# Tuning a minibinder against a CdiA toxin domain

The target is a CdiA toxin EC869-like domain-containing protein from Micromonosporaceae, and the starting design is a 67-residue minibinder.

Target sequence: MDEMGLKGMPAPNNPTIDAFDPVTGTATSIKTKALHEGFYNGKALQTELRRDVRKLERYEGKTFGDAVINKDDIRHRQLIVGIPSGTVSNEQYAAMVDGYRYGLKRQVDVIYVIVK

Starting design: DEQYFFAKGALEYWRSLTDKEKKIDAAMMIISNLNYLKKYYDDKFEKSIRKKLKEAKKEAKKYLKAQ

Predicted structure:
């Protein structure tokens, strides 16, 4: 969380998001993609990124319960995608560009960062 | 400085693109990503790397303005 520059509180009991910043209203989902494993071609990566975007796009806060992030509190949605060190293929870059554009159309800010 | 190597690879990919729509989308992604790195990682970069990232962002912005 802090290594990626995230602000706000962790949301450890939330199935969809990893952090929420009440000052900015930013709901953040963090996903790590093991790009360098052999099954991760561009199509597979694109499909997973689009799925992650849709999950965050559809997040409306806690639907029931006492400890709640209200739908109206969510002003920004951010998907942070962790990429392991190593060479990224052109096919994989294309999938990342697609994921970014797909998110942009759905008001989800997609960011790629390298993780250990 | 693994963030720099990823940004450099993304720039090289972007430079190789000939399709206008894909090239615009890639440039937008690169700018957005570099803005994030500037905001949250700037104190973790050496000065020479910060300069290279700033120049990369300027190049992508210039391309978008020309469209």
């Amino acid at each position: 969380m802090d290594e990626m520059g995230l602000k706000g509180m962790p949301a450890p009991n939330n199935p969809t998001i990893d952090a929420f910043d009440p000052v900015t209203g930013t709901a953040t989902s963090i996903k790590t993609k093991a790009l360098h494993e052999g099954f991760y071609n561009g199509k597979a990566l694109q499909t997973e990124l689009r799925r992650d975007v849709r999950k965050l796009e559809r997040y409306e806060g806690k639907t029931f319960g006492d400890a709640v992030i209200n739908k109206d509190d969510i002003r920004h949605r951010q998907l942070i995608v962790g990429i392991p060190s190593g060479t990224v293929s052109n096919e994989q870059y294309a999938a990342m560009v697609d994921g970014y554009r797909y998110g942009l159309k759905r008001q989800v800010d997609v960011i790629y960062v390298i993780v250990k | 400085d693994e963030q720099y190597f990823f940004a450099k690879g993304a720039l090289e990919y972007w430079r190789s693109l000939t399709d206008k729509e894909k090239k615009i989308d890639a440039a937008m992604m690169i700018i957005s990503n570099l803005n994030y790195l500037k905001k949250y990682y700037d104190d973790k970069f050496e000065k020479s790397i910060r300069k290279k990232l700033k120049e990369a962002k300027k190049e992508a912005k210039k391309y978008l303005k020309a469209q």

Two binder helices form the interface. Helix 1 lies along target I114 and Y112 and reaches the target helix bearing N90, Y93 and A94. Helix 2 runs from V97, Y100 and R101 on that same helix, across the strand containing I111 to V113, to the target's E3, M4 and G5.

Every structure and binding outcome here is predicted, and none is measured. Each variant is built on the best design so far and compared with it. Mutations always refer to the binder.

## 1. K8M + A10M

K8 has no lasting contact with the target. A10 rests against target Y93, with a backbone hydrogen bond to it. The predicted effect on binding is an improvement, and both mutations are carried forward.

M8 also stays clear of the target. M10 keeps the Y93 contact without the hydrogen bond, while binder F6 loses touch with Y93. Methionine may fill the space beside that ring better than alanine, though the two mutations are not tested separately.

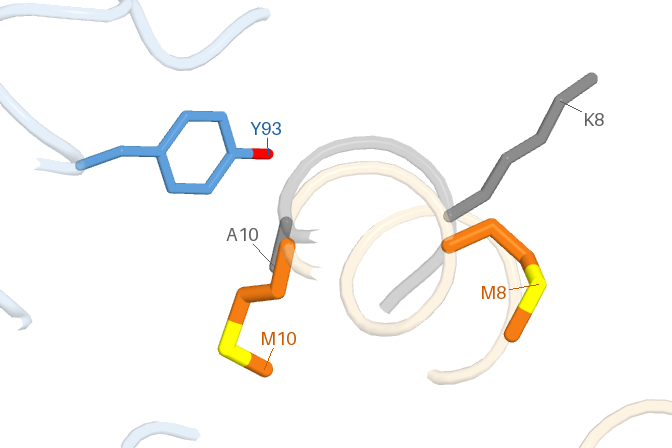
A10M and K8M are shown with target Y93, with old side chains in gray, new ones in orange and target residues in blue. In every panel, a dashed line is a polar contact in that particular model; the description keeps to bonds found in a majority of the models.

## 2. E2P + F6L

E2 now leans on target I114, and F6 on target Y112 and I114. Should the binder carry E2P + F6L, its affinity is expected to rise. This becomes the best design so far.

P2 stays against I114. L6 keeps both of phenylalanine's partners and adds target V113, which binder Q3 now reaches too. Leucine may fit closer to this hydrophobic strand, and proline is often comfortable at the start of a helix. Either could contribute.

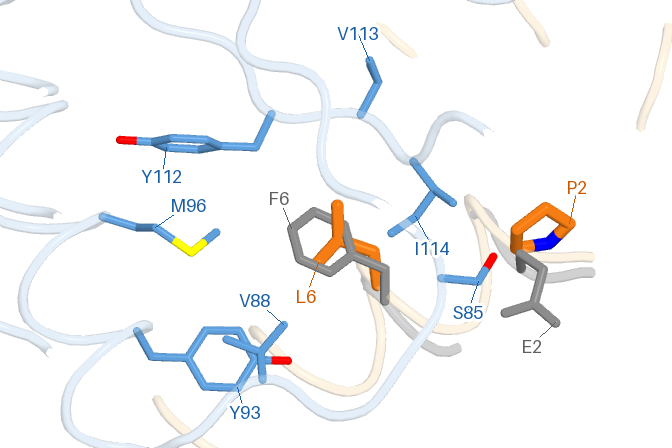
F6L and E2P are shown with target residues including Y112, V113 and I114.

## 3. Q3S + A26V

Q3 lies against target V113 and I114 and hydrogen-bonds to the I114 backbone. A26 touches target V97. Modelling this pair suggests much poorer binding, so it is dropped.

S3 only grazes the strand and makes no hydrogen bond, probably because it is too short. V26 still meets V97, but binder Y13 loses target A94 and binder M29 loses target M96. The bulkier valine may be nudging the helices apart.

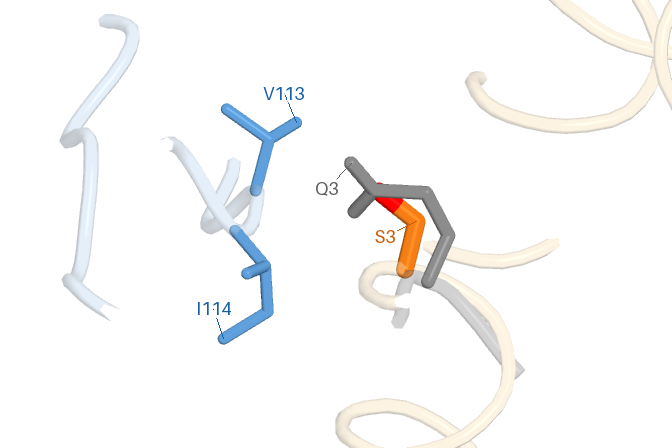
Q3S is shown with target V113 and I114.

## 4. D25W + Y36L

D25 forms a salt bridge with target R101. Y36 sits against target I80, I111 and V113 and hydrogen-bonds to the backbone of target M4. Swapped in, these mutations are predicted to impair binding severely.

The variant cannot be placed reliably on the target, so its contacts are unknown. Chemically, tryptophan cannot supply the charge for a salt bridge, and leucine lacks tyrosine's reach and hydroxyl.

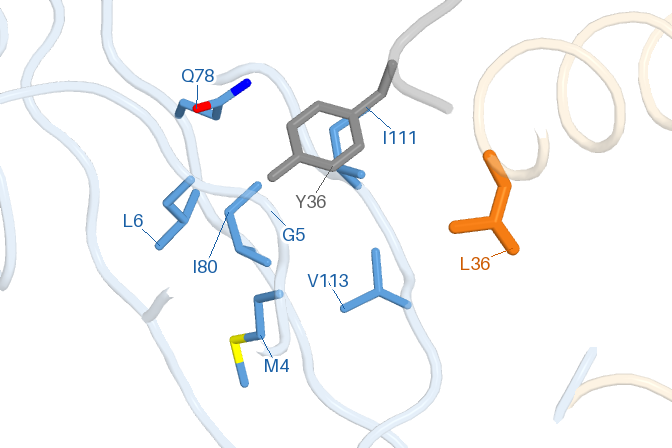
Y36L, laid onto the earlier design's pose, is shown with target M4, I80, I111 and V113.

## 5. G9D + Y36R

G9 only brushes target Y93, while Y36 bridges the target's strands and M4 backbone. For this pair, the model indicates a probable impairment.

D9 makes fuller contact with Y93. R36 keeps I111, forms a salt bridge with target D109 and hydrogen-bonds to target Q78, but gives up M4, I80 and V113. The new polar links apparently do not repay that loss, although aspartate beside an aromatic ring may carry its own cost.

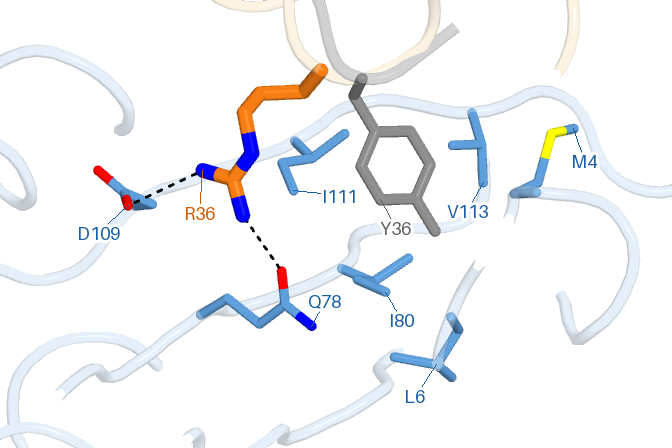
Y36R is shown with target residues including M4, Q78, D109 and I111.

## 6. S32Y + Y36S

S32 touches target Y100 and hydrogen-bonds to target D109, one helical turn from Y36 and its hydrophobic patch. With these mutations, the binder's predicted affinity falls.

Y32 preserves serine's interactions and also lies against D109 and target I111. S36 retains only I111. A tyrosine one turn earlier does not seem to substitute for one that reaches target M4, I80 and V113.

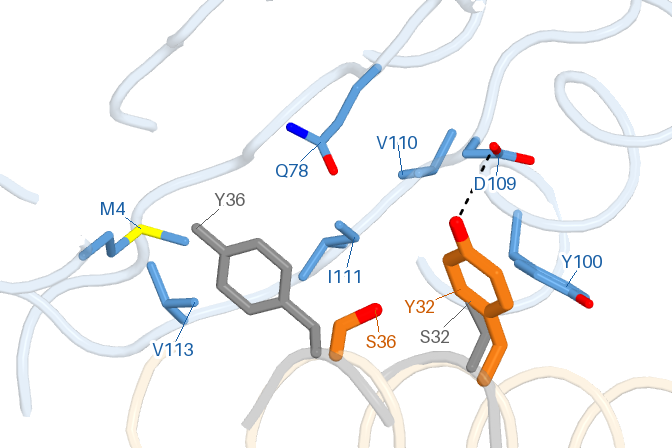
S32Y and Y36S are shown with target residues including M4, Y100, D109 and I111.

## 7. Y13W + E21D

Y13 covers target N90, Y93 and A94, whereas E21 makes no persistent target contact. The calculation suggests essentially unchanged binding, and the best design so far stays in place.

W13 keeps tyrosine's partners and extends to target V97, while D21 remains off the interface. Position 13 appears to accept either large aromatic ring, and the added contact brings no evident gain.

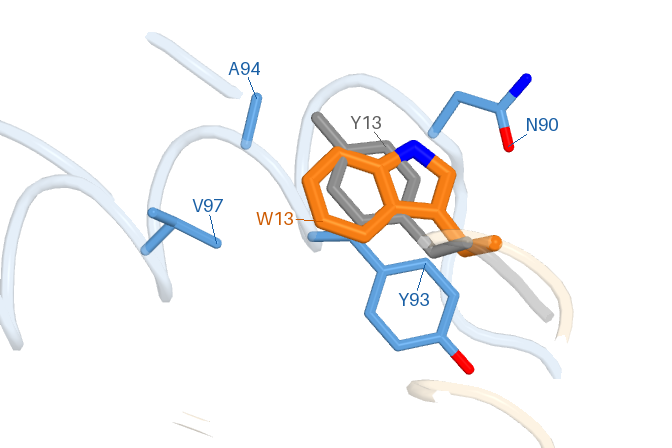
Y13W is shown with target N90, Y93, A94 and V97.

## 8. M10A + N33S

M10 now spans target Y93 and Y112. N33 rests on Y112 and hydrogen-bonds to its backbone. Introduced together, these mutations sharply weaken modelled binding.

A10 recovers its backbone hydrogen bond to Y93 but cannot reach Y112. S33 hardly meets Y112 and loses the hydrogen bond. Both shorter side chains retreat from the same target residue, which plausibly explains the size of the drop.

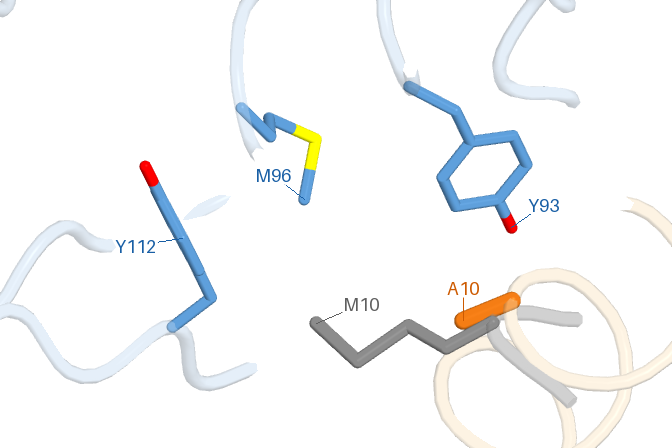
M10A is shown with target Y93, M96 and Y112.

## 9. K22L + N33Y

K22 skims target V97, and N33 holds the backbone of target Y112. The prediction for this variant is an impairment.

L22 settles against V97, but Y33 makes only glancing contact with target I111 and Y112, without the hydrogen bond. Binder Y36 also loses target I80. A ring probably fits poorly where a small amide met the strand.

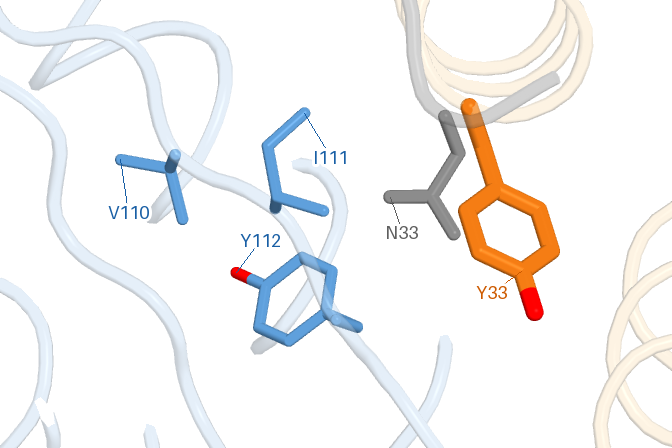
N33Y is shown with target V110, I111 and Y112.

## 10. G9W + N33F

G9 sits just within reach of target Y93, and N33 is hydrogen-bonded to target Y112. Should the binder carry both mutations, its affinity is expected to fall steeply.

No trustworthy binding arrangement emerges. Phenylalanine's side chain cannot replace the hydrogen bond, and tryptophan adds great bulk where there was none. Crowding is plausible at either site, but there are no contacts to confirm it.

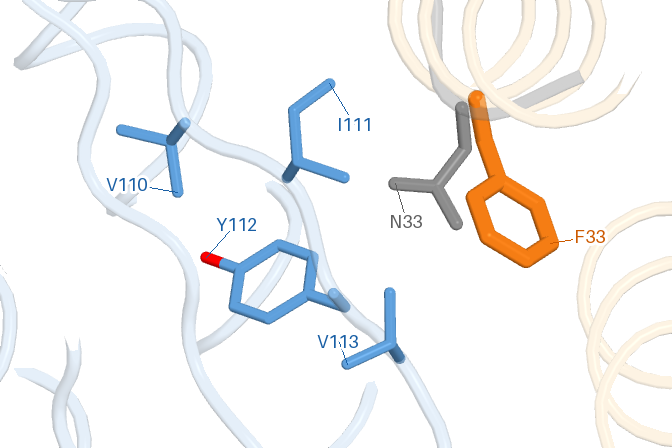
N33F is shown with target V110, I111, Y112 and V113.

## 11. N33Q + Y40N

N33 supplies an amide to the backbone of target Y112, and Y40 lies over target G5 and K7. Modelling suggests binding stays about the same, and the pair is not carried forward.

Q33 preserves both the Y112 contact and the hydrogen bond. N40 keeps G5 but loses K7, and a few neighbouring contacts shift. Compared with serine and the aromatics, this points to the amide as the useful feature at position 33. The ring at position 40 appears less important.

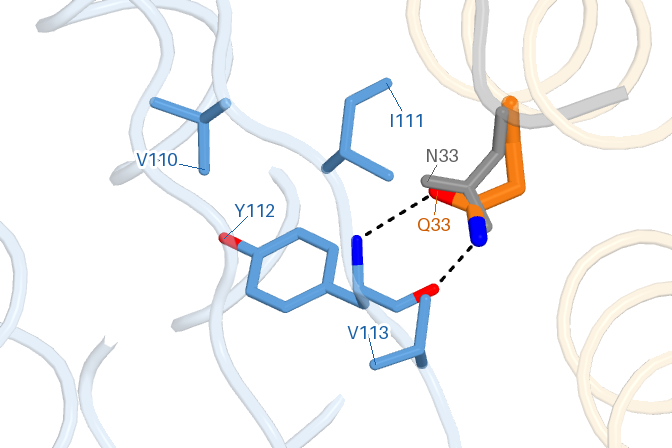
N33Q is shown with target V110, I111, Y112 and V113.

## 12. Q3E + Y41I

Q3 hydrogen-bonds to the backbone of target I114. Y41 touches target M4 and hydrogen-bonds to the backbones of target E3 and M4. Placed in the best design so far, these mutations reduce predicted binding.

The binder's new E3 scarcely reaches I114, and I41 disengages from the target. Glutamate resembles glutamine in shape but lacks its hydrogen-bond donor, and isoleucine has no hydroxyl. Backbone links disappear at both ends of the interface, so either loss could be responsible.

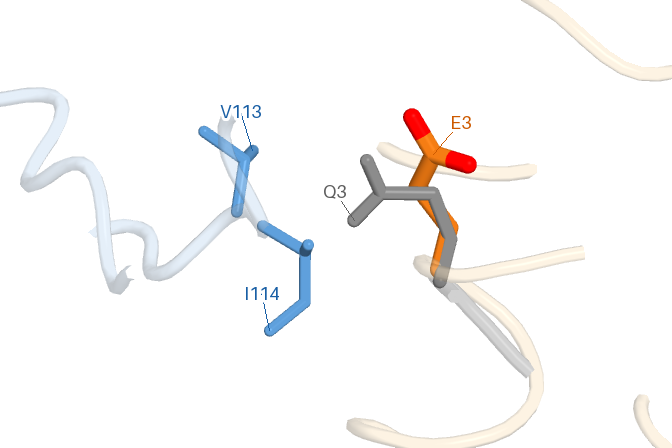
Q3E is shown with target V113 and I114.

## 13. Q3E + M10Q

Q3 lies along target V113 and I114, and M10 reaches target Y93 and Y112. The computed verdict is a large impairment.

Glutamate again keeps only a faint contact with I114, while Q10 retains Y93 and loses Y112. Glutamine is about as long as methionine, so length alone is probably not enough between these aromatic residues. A nonpolar side chain seems to suit them better.

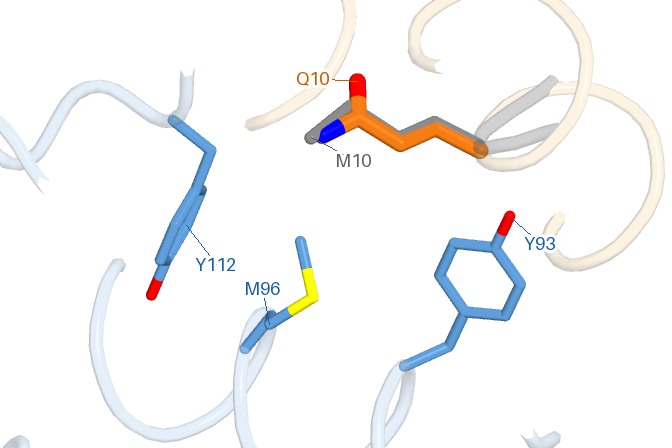
M10Q is shown with target Y93, M96 and Y112.

## 14. Y13R + Y36L

Y13 lies on the target helix at N90, Y93 and A94, and Y36 on the strands at I80, I111 and V113. With both replaced, affinity is predicted to drop sharply.

R13 hydrogen-bonds to target N90 and the backbones of target V88 and S89, keeping Y93 but leaving A94. L36 touches only I111. As in variant 5, new polar links apparently fail to offset the lost aromatic contacts.

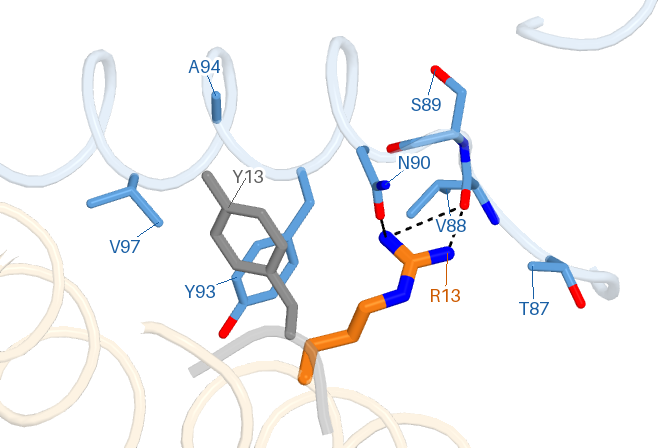
Y13R is shown with target residues including V88, S89, N90 and Y93.

## 15. P2R + Q3D

P2 and Q3 both rest on target I114, with Q3 also touching target V113 and bonding to the I114 backbone. The model suggests poorer binding for this pair.

R2 keeps the I114 contact. D3 still has a hydrogen bond to that backbone, but no longer lies against V113 or I114. Glutamine's value may therefore include its snug fit along the strand, though losing proline could also matter.

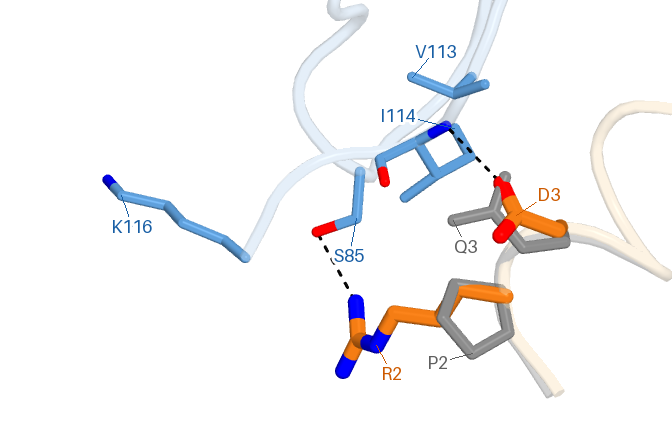
Q3D and P2R are shown with target S85, V113, I114 and K116.

## 16. Y13L + A26V

Y13 covers target N90, Y93 and A94, and A26 faces target V97. Swapped in, these mutations greatly impair computed binding.

L13 merely grazes Y93 and V97, while V26 maintains the V97 contact. Binder M10 loses Y93 and, as in variant 3, binder M29 loses target M96. Leucine may be too small to replace the ring, and the repeated M96 loss hints that valine crowds position 26.

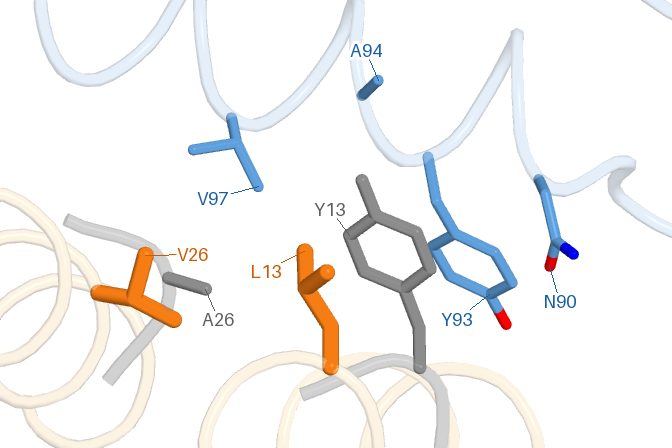
Y13L and A26V are shown with target N90, Y93, A94 and V97.

## 17. M10V + M29V

M10 touches target Y93 and Y112, and M29 nestles among target M96, V97, Y100 and Y112. A large impairment is the predicted result.

V10 keeps only Y93, and V29 only V97 and Y100. Neither reaches Y112. Valine is hydrophobic but short and less favourable in helices, so these sites probably benefit from methionine's flexible length.

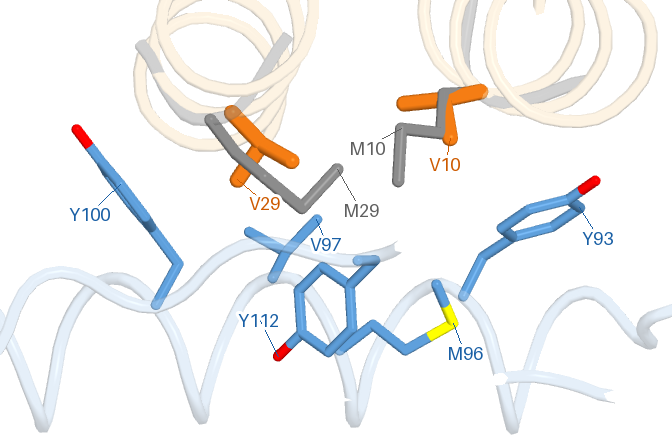
M29V and M10V are shown with target Y93, M96, V97, Y100 and Y112.

## 18. E21P + Y36L

E21 lies outside the interface, while Y36 links the M4 backbone to I80, I111 and V113 on the target. Should the binder carry this pair, its affinity is expected to fall a long way.

P21 stays away from the target, and L36 again keeps only I111, although binder Y40 picks up target M4 and L6. Proline might disturb helix 2, but every variant with Y36L is predicted to bind far worse, making the missing tyrosine the likelier cause.

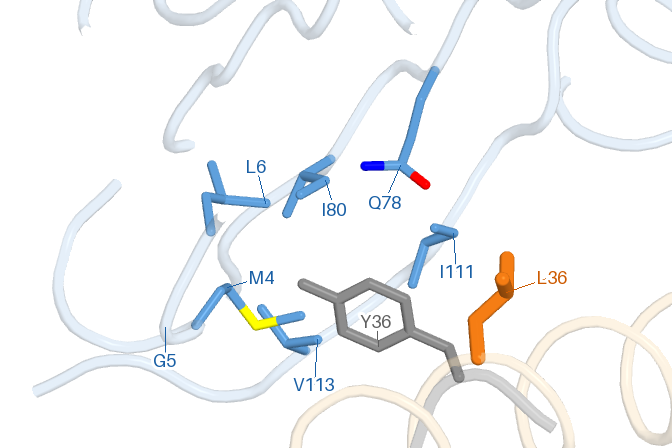
Y36L is shown with target residues including M4, I80, I111 and V113.

## 19. L6K + Y36R

Binder L6 lies against target Y112, V113 and I114, and Y36 meets the same strand at I111 and V113. Modelling these mutations suggests much poorer binding.

The prediction settles on no dependable complex. Y36R still allowed one in variant 5, so placing a charged lysine against the hydrophobic strand is a likely additional burden.

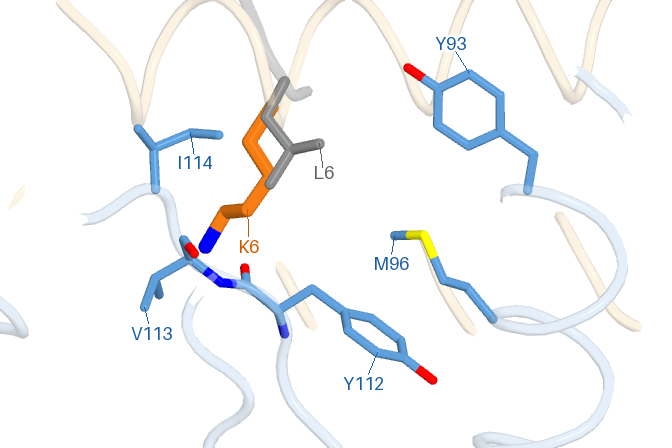
L6K, laid onto the earlier design's pose, is shown with target Y93, M96, Y112, V113 and I114.

## What this target wants from a binder

The best design overall is variant 2, carrying E2P + F6L + K8M + A10M. It is predicted to bind far better than the starting design, with a confidently modelled interface.

Final design: DPQYFLAMGMLEYWRSLTDKEKKIDAAMMIISNLNYLKKYYDDKFEKSIRKKLKEAKKEAKKYLKAQ

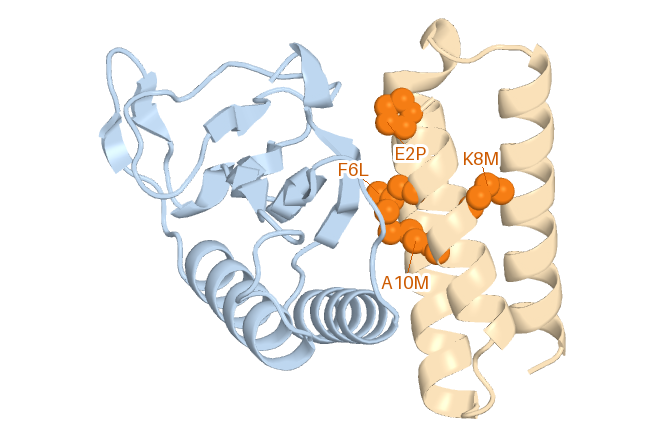
The final complex is shown with the target in pale blue, the binder in pale orange and side chains that differ from the start as orange spheres.

Because mutations come in pairs, preferences at single positions are inferences. The predictions favor hydrophobic coverage around target Y93 and Y112 to I114, with leucine at binder position 6 and long, flexible methionines at 10 and 29. They favor tyrosine or tryptophan at 13 and, most consistently, tyrosine at 36.

They also favor side chains that hydrogen-bond to the target's backbone: glutamine at 3 for target I114, asparagine or glutamine at 33 for target Y112, and tyrosines at 36 and 41 near target M4. Keeping position 26 small and retaining the salt bridge from binder D25 to target R101 look prudent, on thinner evidence. Position 40 appears more forgiving.

The predictions disfavor shortening the methionines, putting a charge at 3 or 6, placing a ring at 33, and trading the aromatics at 13 and 36 for leucine or arginine, even when new polar contacts form.